Shaping a minibinder against a DUF2452 protein

The target was a DUF2452 domain-containing protein from Gammaproteobacteria, possibly a single domain of it. Its modelled site ran along a helical stretch bearing both hydrophobic and charged side chains, and took in the loop leading into that stretch.

Target sequence: MTNKTKNNSLLPYGTSSSAPAIKLPDLKLFHSERGSIARNYFENAAELLNKEFNELKELSQLNDIVYGASYNFVPRVGQKYHLYQKEDGSYLLSMIENWKTYKFLASVTYTADSVWKRS

The binder was a 90-residue miniprotein with two helices, starting from this sequence: SVRLLRAKRRKVRRKLRALKRQYRITFRRFGRAKRALAEAEAAGGPEGERRAKEARNEAEDNEQLLVPLEAFMKGAEQMIAELSEMIAAQ

Here is the predicted structure of the unmutated complex.
């Protein structure tokens, strides 16, 4: 997947876009005026839970990649770095922004918990 | 990052327990409404018909709400299973 799309998936290779874990059945109650409030409640709850789960999956995937990347510096808390992929598929973490030699994947920030986050 | 995954799994497990409690509450309300319906129908008359209509609506609402509660419980169980797989892969 390219860097062109920023909407929902940072690093989609190796991970399929799964169907949401929670799917609501189509009930007669949900089509009535009385039941539409209940439908909205369950739809919103499902969306929030699925979003939280997908964000955590993406964070875990990002950290696997960044910790496997090559770099010649000691990451500093709060500092932004840029993740690239070489032609051989290996990963490179760099202070250089807009480095056209390699495929840009993401900008990432190192945190005090030693967890990399997308900037 | 295993700590973050375990924390998330713990949160989903708490949500699952809450969903199970709500399911039991809804199931009990359904049973009570069905019993009230039968009593109202046996009593008859204008008051019996009024109570029967109220009990029937309550029974139908609670019966229908069990379905999405079950779907949420199954979704939470699936999330726990997926998180457990991710934790094991660490």
């Amino acid at each position: 997947m390219t860097n062109k799309t920023k909407n929902n998936s940072l690093l989609p290779y190796g991970t399929s876009s799964s169907a949401p874990a929670i799917k609501l059945p189509d009930l007669k109650l949900f089509h009535s005026e009385r039941g539409s409030i209940a439908r909205n409640y369950f739809e919103n709850a499902a969306e929030l839970l699925n979003k939280e789960f997908n964000e955590l999956k993406e964070l875990s995937q990002l950290n696997d990649i960044v910790y496997g990347a090559s770099y010649n510096f000691v990451p500093r808390v709060g500092q932004k770095y840029h993740l690239y992929q070489k032609e051989d598929g290996s990963y490179l973490l760099s202070m250089i922004e807009n480095w056209k030699t390699y495929k840009f994947l993401a900008s990432v920030t190192y945190t005090a918990d030693s967890v990399w986050k997308r900037s | 990052s295993v700590r973050l995954l375990r924390a998330k799994r713990r949160k989903v497990r708490r949500k699952l327990r809450a969903l199970k409690r709500q399911y039991r509450i809804t199931f009990r309300r359904f049973g009570r409404a069905k019993r009230a319906l039968a009593e109202a129908e046996a009593a008859g008359g204008p008051e019996g018909e009024r109570r029967a209509k109220e009990a029937r609506n309550e029974a139908e609402d609670n019966e229908q709400l069990l379905v999405p509660l079950e779907a949420f419980m199954k979704g939470a169980e699936q999330m726990i299973a997926e998180l457990s797989e991710m934790i094991a892969a660490q």

Each mutant was compared with the baseline, meaning the best design up to that point. All structures and outcomes here were computed by a predictive model, and none was confirmed by experiment.

The first mutant carried Met79His in the binder's second helix. The starting design had no reliable placement on the target, so the methionine's partners were unknown. The edit ranked worse. The mutant could not be placed either, leaving no contacts to explain the loss.

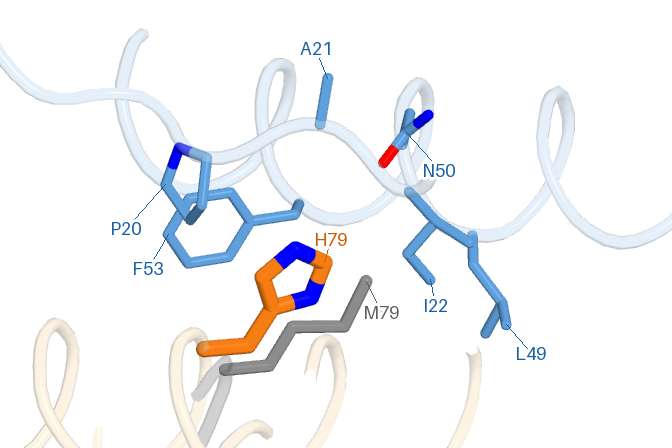
Met79His near target Ile22, Leu49 and Phe53, with the old side chain in gray, the new one in orange and target residues in blue. Only one of the repeated predictions is pictured each time, with dashes for its possible hydrogen bonds; the text counts only contacts that most of the models share.

Gly75Leu added a branched side chain one turn earlier, where the glycine's surroundings were equally uncertain. It underperformed in silico. The pose remained unresolved, and so did the cause.

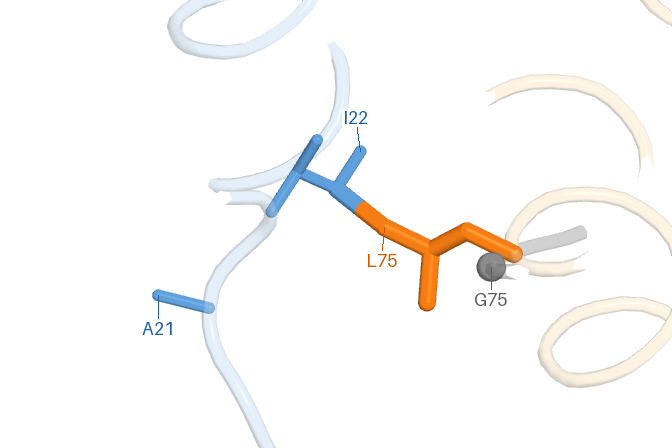
Gly75Leu beside target Ala21 and Ile22.

Met79Ser exchanged the same unplaced methionine for a small polar residue. The result was a predicted loss. There was again no trustworthy pose, though this and the histidine together hinted that the position preferred a hydrophobic chain.

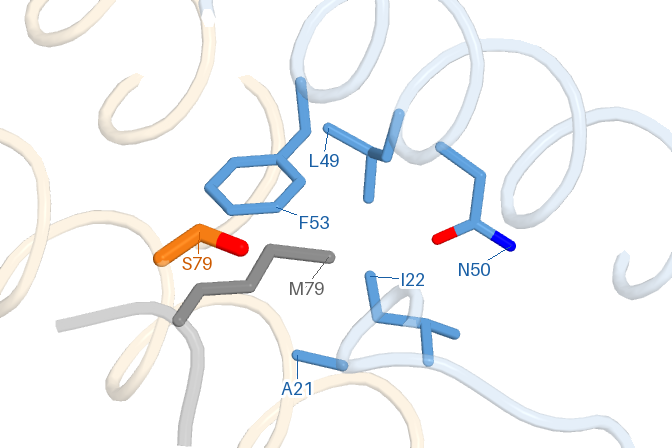
Met79Ser with target Ala21, Ile22, Leu49 and Phe53.

Lys8Leu replaced a charged residue in the first helix, whose contacts were also unknown. This mutant ranked far better and became the baseline. The binder now had a defined pose, with Leu8 resting against target Glu52, Phe53 and Leu56. Leucine probably suited this largely hydrophobic patch because it could be buried without the cost of stripping water from a charge.

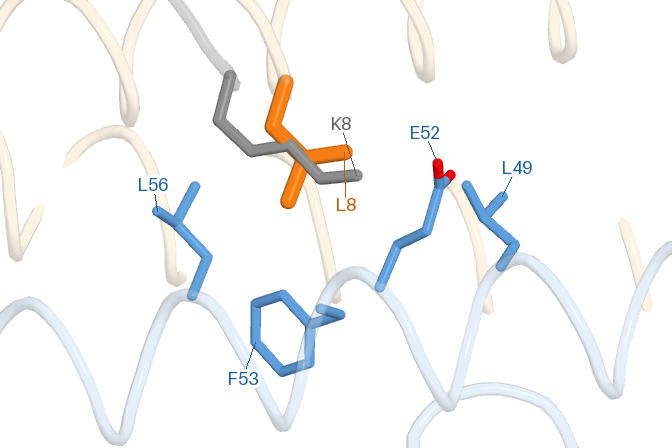
Lys8Leu with target Leu49, Glu52, Phe53 and Leu56.

Glu82Ser shortened a second-helix residue that lay against target Phe53 and formed a salt bridge with Lys57. It came out far behind in the prediction. The binder could no longer be placed reliably, suggesting that the packing, the charge pair or both had mattered.

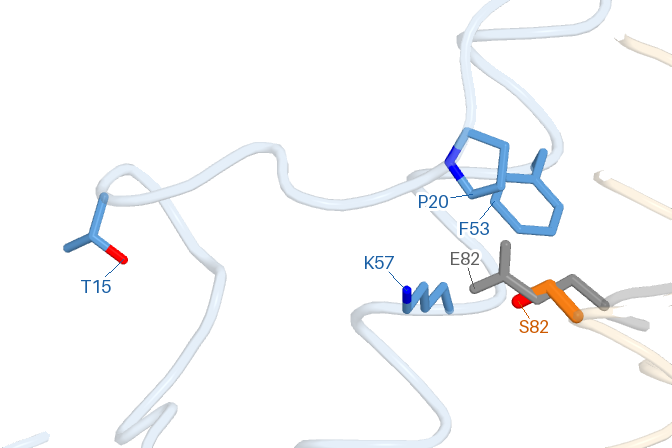
Glu82Ser near target Phe53 and Lys57.

Ser1Met changed the binder's N-terminal loop residue, which only grazed target Ser60 and Val115. A large predicted gain followed, and the edit joined Lys8Leu in the baseline. Met1 lay across target Leu56, Leu59, Ser60 and Asn63. Its long, flexible side chain likely extended the hydrophobic contact around Leu8 further along the target helix.

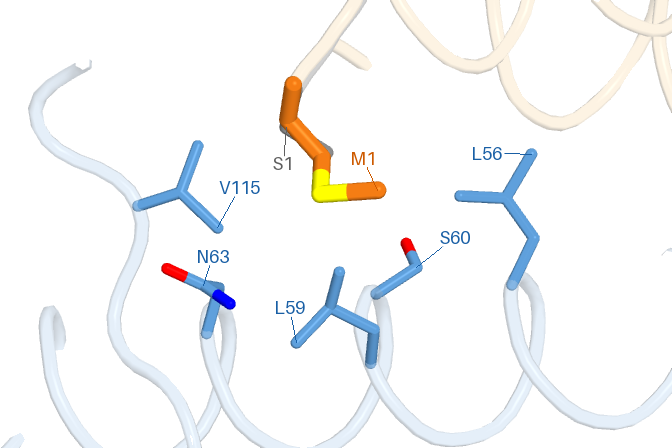
Ser1Met with target Leu56, Leu59, Ser60 and Asn63.

Glu82Tyr put an aromatic ring in place of the glutamate that met target Phe53 and Lys57. The ranking hardly moved, and the glutamate stayed. Tyrosine touched both residues and reached target Ala19 and Pro20, while binder Glu60 and Met79 lost some packing. Read alongside the serine mutant, made on an earlier baseline, this suggested that covering Phe53 mattered more than the salt bridge itself.

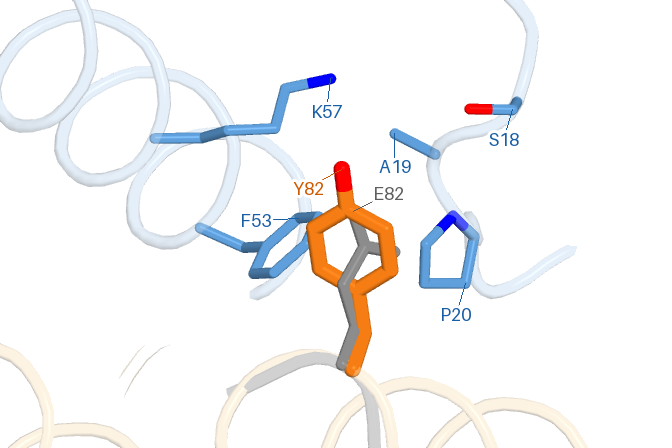
Glu82Tyr among target Ala19, Pro20, Phe53 and Lys57.

Gly75Met gave a long side chain to a position that just brushed target Ala21 and Ile22. It finished level with the baseline and was not kept. Met75 reached target Ile22, Ala46 and Leu49, but binder Ala71 and Phe72 lost contacts with the target loop, so new packing may simply have displaced old. Leucine had fared worse here in a different background, and neither result argued for extra bulk.

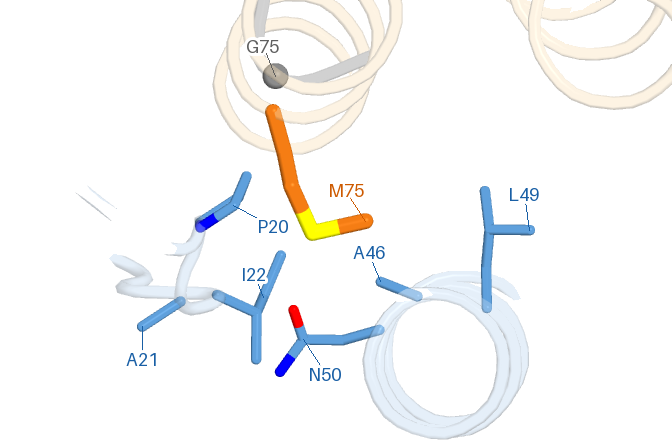
Gly75Met with target Ile22, Ala46 and Leu49.

Gln64Ile made a second-helix residue lying on target Phe30 hydrophobic. The prediction was essentially unchanged, so the baseline stood. Ile64 met target Leu29, Arg34 and Gly35 instead, and binder Asp61 gained a salt bridge to Arg34, while Glu60 and Asp61 lost hydrogen bonds to target His31. These changes may have cancelled out.

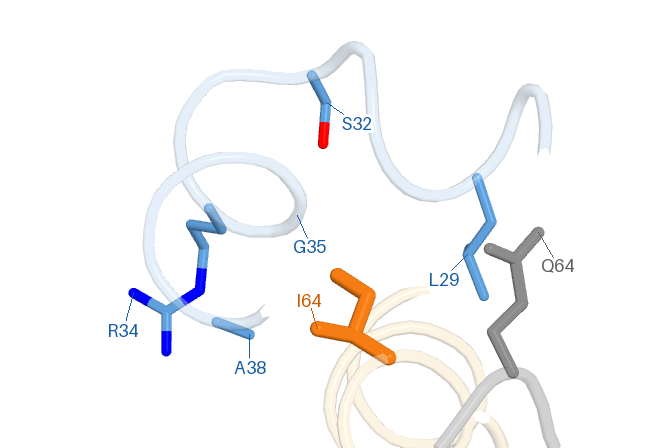
Gln64Ile near target Leu29, Arg34 and Gly35, with the old binder laid onto the new pose.

Val67Trp enlarged a second-helix residue that touched target Pro25. It ranked about the same and was set aside. The tryptophan leaned on target Leu27 instead, apparently trading one loop contact for another of similar worth.

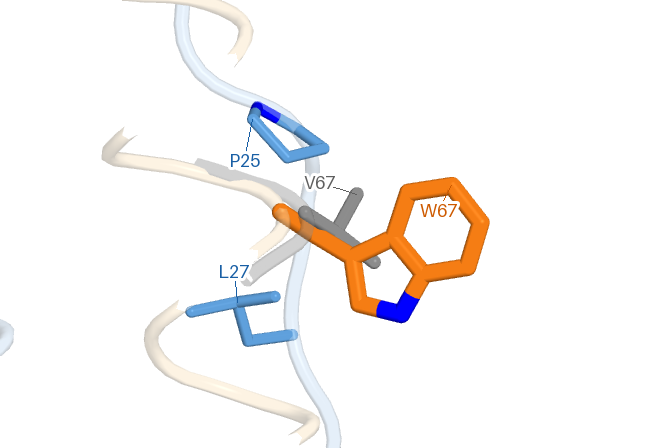
Val67Trp beside target Pro25 and Leu27.

Asp61Glu lengthened an acidic side chain in the second helix. The aspartate sat against target Phe30 and His31, hydrogen bonding to the backbone of His31 and Ser32 and to the Ser32 side chain. The edit proved neutral in silico and was dropped. Glu61 gave up that network for a salt bridge with target Arg34, which may have compensated.

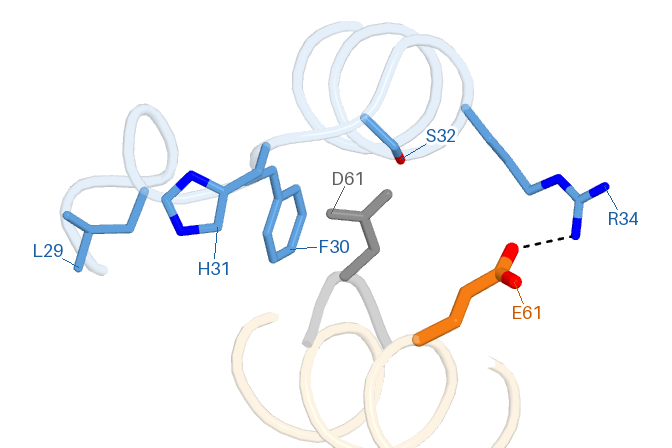
Asp61Glu with target Phe30, His31, Ser32 and Arg34.

One turn away, Asn57His altered a residue that touched target His31 and hydrogen bonded to it. Neither a predicted gain nor a loss emerged, and the asparagine remained. His57 found no lasting partner, and binder Glu60 and Asp61 also lost hydrogen bonds to His31. This polar cluster seemed to contribute little, perhaps because water could satisfy the same groups.

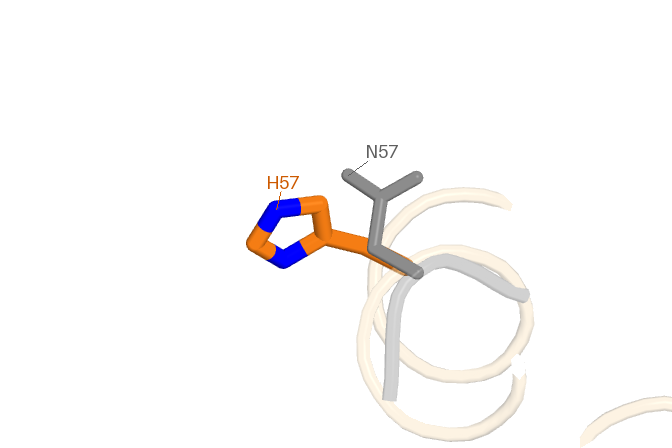
Asn57His with the old binder laid onto the new pose and no target residue near enough to draw.

Met79Trp revisited the binder methionine, which now nestled among target Ala21, Ile22, Leu49 and Phe53. The mutant underperformed by a wide margin in silico. It had no dependable pose, plausibly because the rigid indole ring could not fit where a flexible chain had. Since histidine and serine had also lost ground, both shape and hydrophobicity appeared to count here.

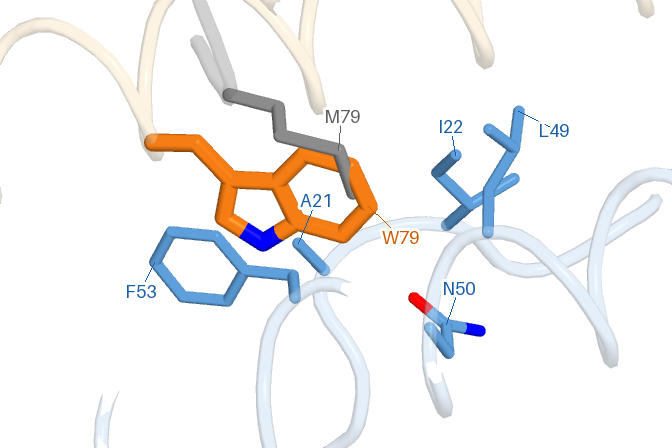
Met79Trp among target Ala21, Ile22, Leu49 and Phe53.

Leu65Tyr replaced a second-helix leucine in contact with target Phe30 and Ala38. The two designs came out roughly even, and the leucine was retained. Tyrosine kept Ala38 and exchanged Phe30 for Phe42, while binder hydrogen bonds to target His31 fell away. The larger ring seemed to rearrange the interface without improving it.

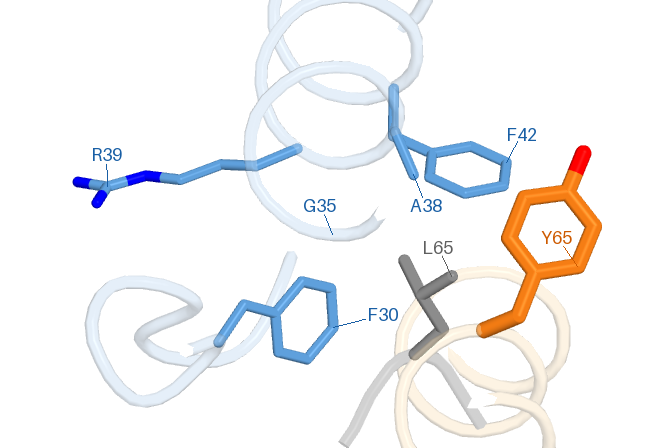
Leu65Tyr with target Phe30, Ala38 and Phe42.

In the first helix, Gln22Tyr changed a residue that only skimmed target Phe42. It made no clear difference to the ranking and was not carried forward. Tyr22 settled against Phe42, and binder Arg3 gained a salt bridge with target Asp113. The contacts did not explain why these additions brought no benefit.

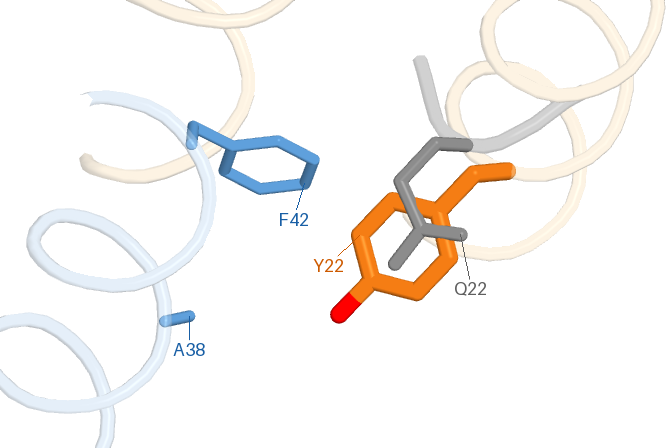
Gln22Tyr near target Ala38 and Phe42.

Pro68Leu replaced a proline within the second helix that rested on target Leu27. The mutant came out ahead in the prediction and became the baseline. Leu68 kept that contact and added target Leu24, Arg39 and Phe42, spanning loop and helix, while binder Gln64 gained a hydrogen bond to the backbone of target Lys28. Fuller packing probably helped, as might the return of a backbone NH, which proline cannot offer to a helix.

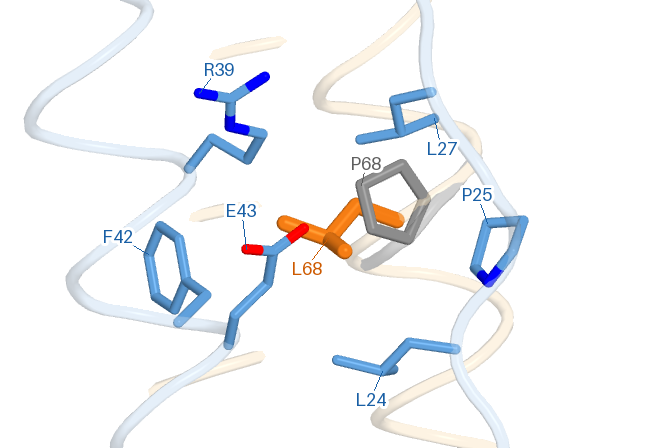
Pro68Leu among target Leu24, Leu27, Arg39 and Phe42.

Lys15Glu reversed the charge of a first-helix residue lying against target Leu49. It ranked on a par with the baseline, which kept its lysine. Glutamate touched Leu49 too, suggesting that the contact relied on the carbon stem of the side chain more than on its charged tip.

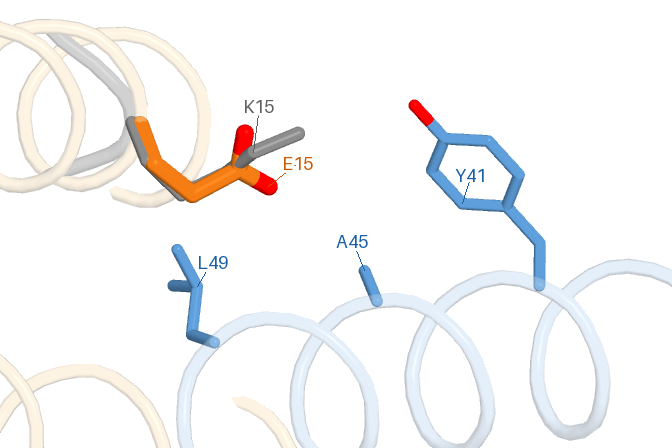
Lys15Glu with target Tyr41, Ala45 and Leu49.

The best design overall combined Ser1Met, Lys8Leu and Pro68Leu. It ranked far better than the start and had a confidently predicted interface.

Final sequence: MVRLLRALRRKVRRKLRALKRQYRITFRRFGRAKRALAEAEAAGGPEGERRAKEARNEAEDNEQLLVLLEAFMKGAEQMIAELSEMIAAQ

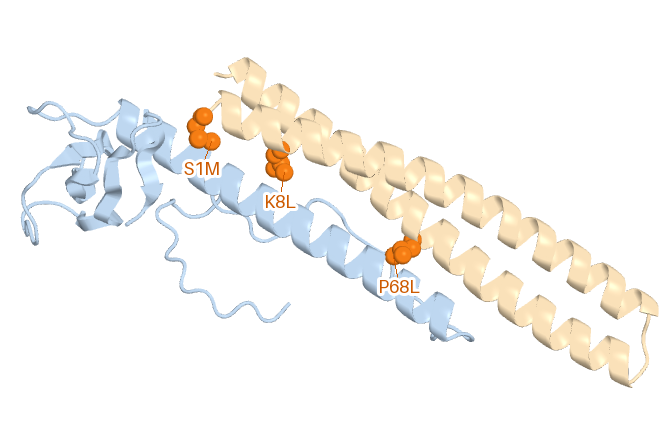
The final complex, with the target in pale blue, the binder in pale orange and side chains that differ from the start as orange spheres.

The predictions favored a binder that covered the target's long hydrophobic stripe with well-fitted nonpolar side chains. That meant methionine at binder position 1 against target Leu56 and Leu59, leucine at 8 against Phe53 and Leu56, and leucine at 68 between the target loop and Phe42. Binder Met79 bridged target Ile22, Leu49 and Phe53 and outranked every replacement tried. Binder Phe72 also lay at the heart of the modelled interface, though no mutant tested it. Position 82 appeared to need enough length to reach target Phe53, which glutamate and tyrosine both supplied.

On the binder, the predictions argued against lysine at 8, proline at 68, serine at 1 or 82, and polar or oversized residues at 79. Extra bulk at 75 offered nothing at best, and reworking the contacts around target His31 and Arg34 left the ranking much as it was. What this target rewarded in the model was aliphatic and methionine packing sized to the space available.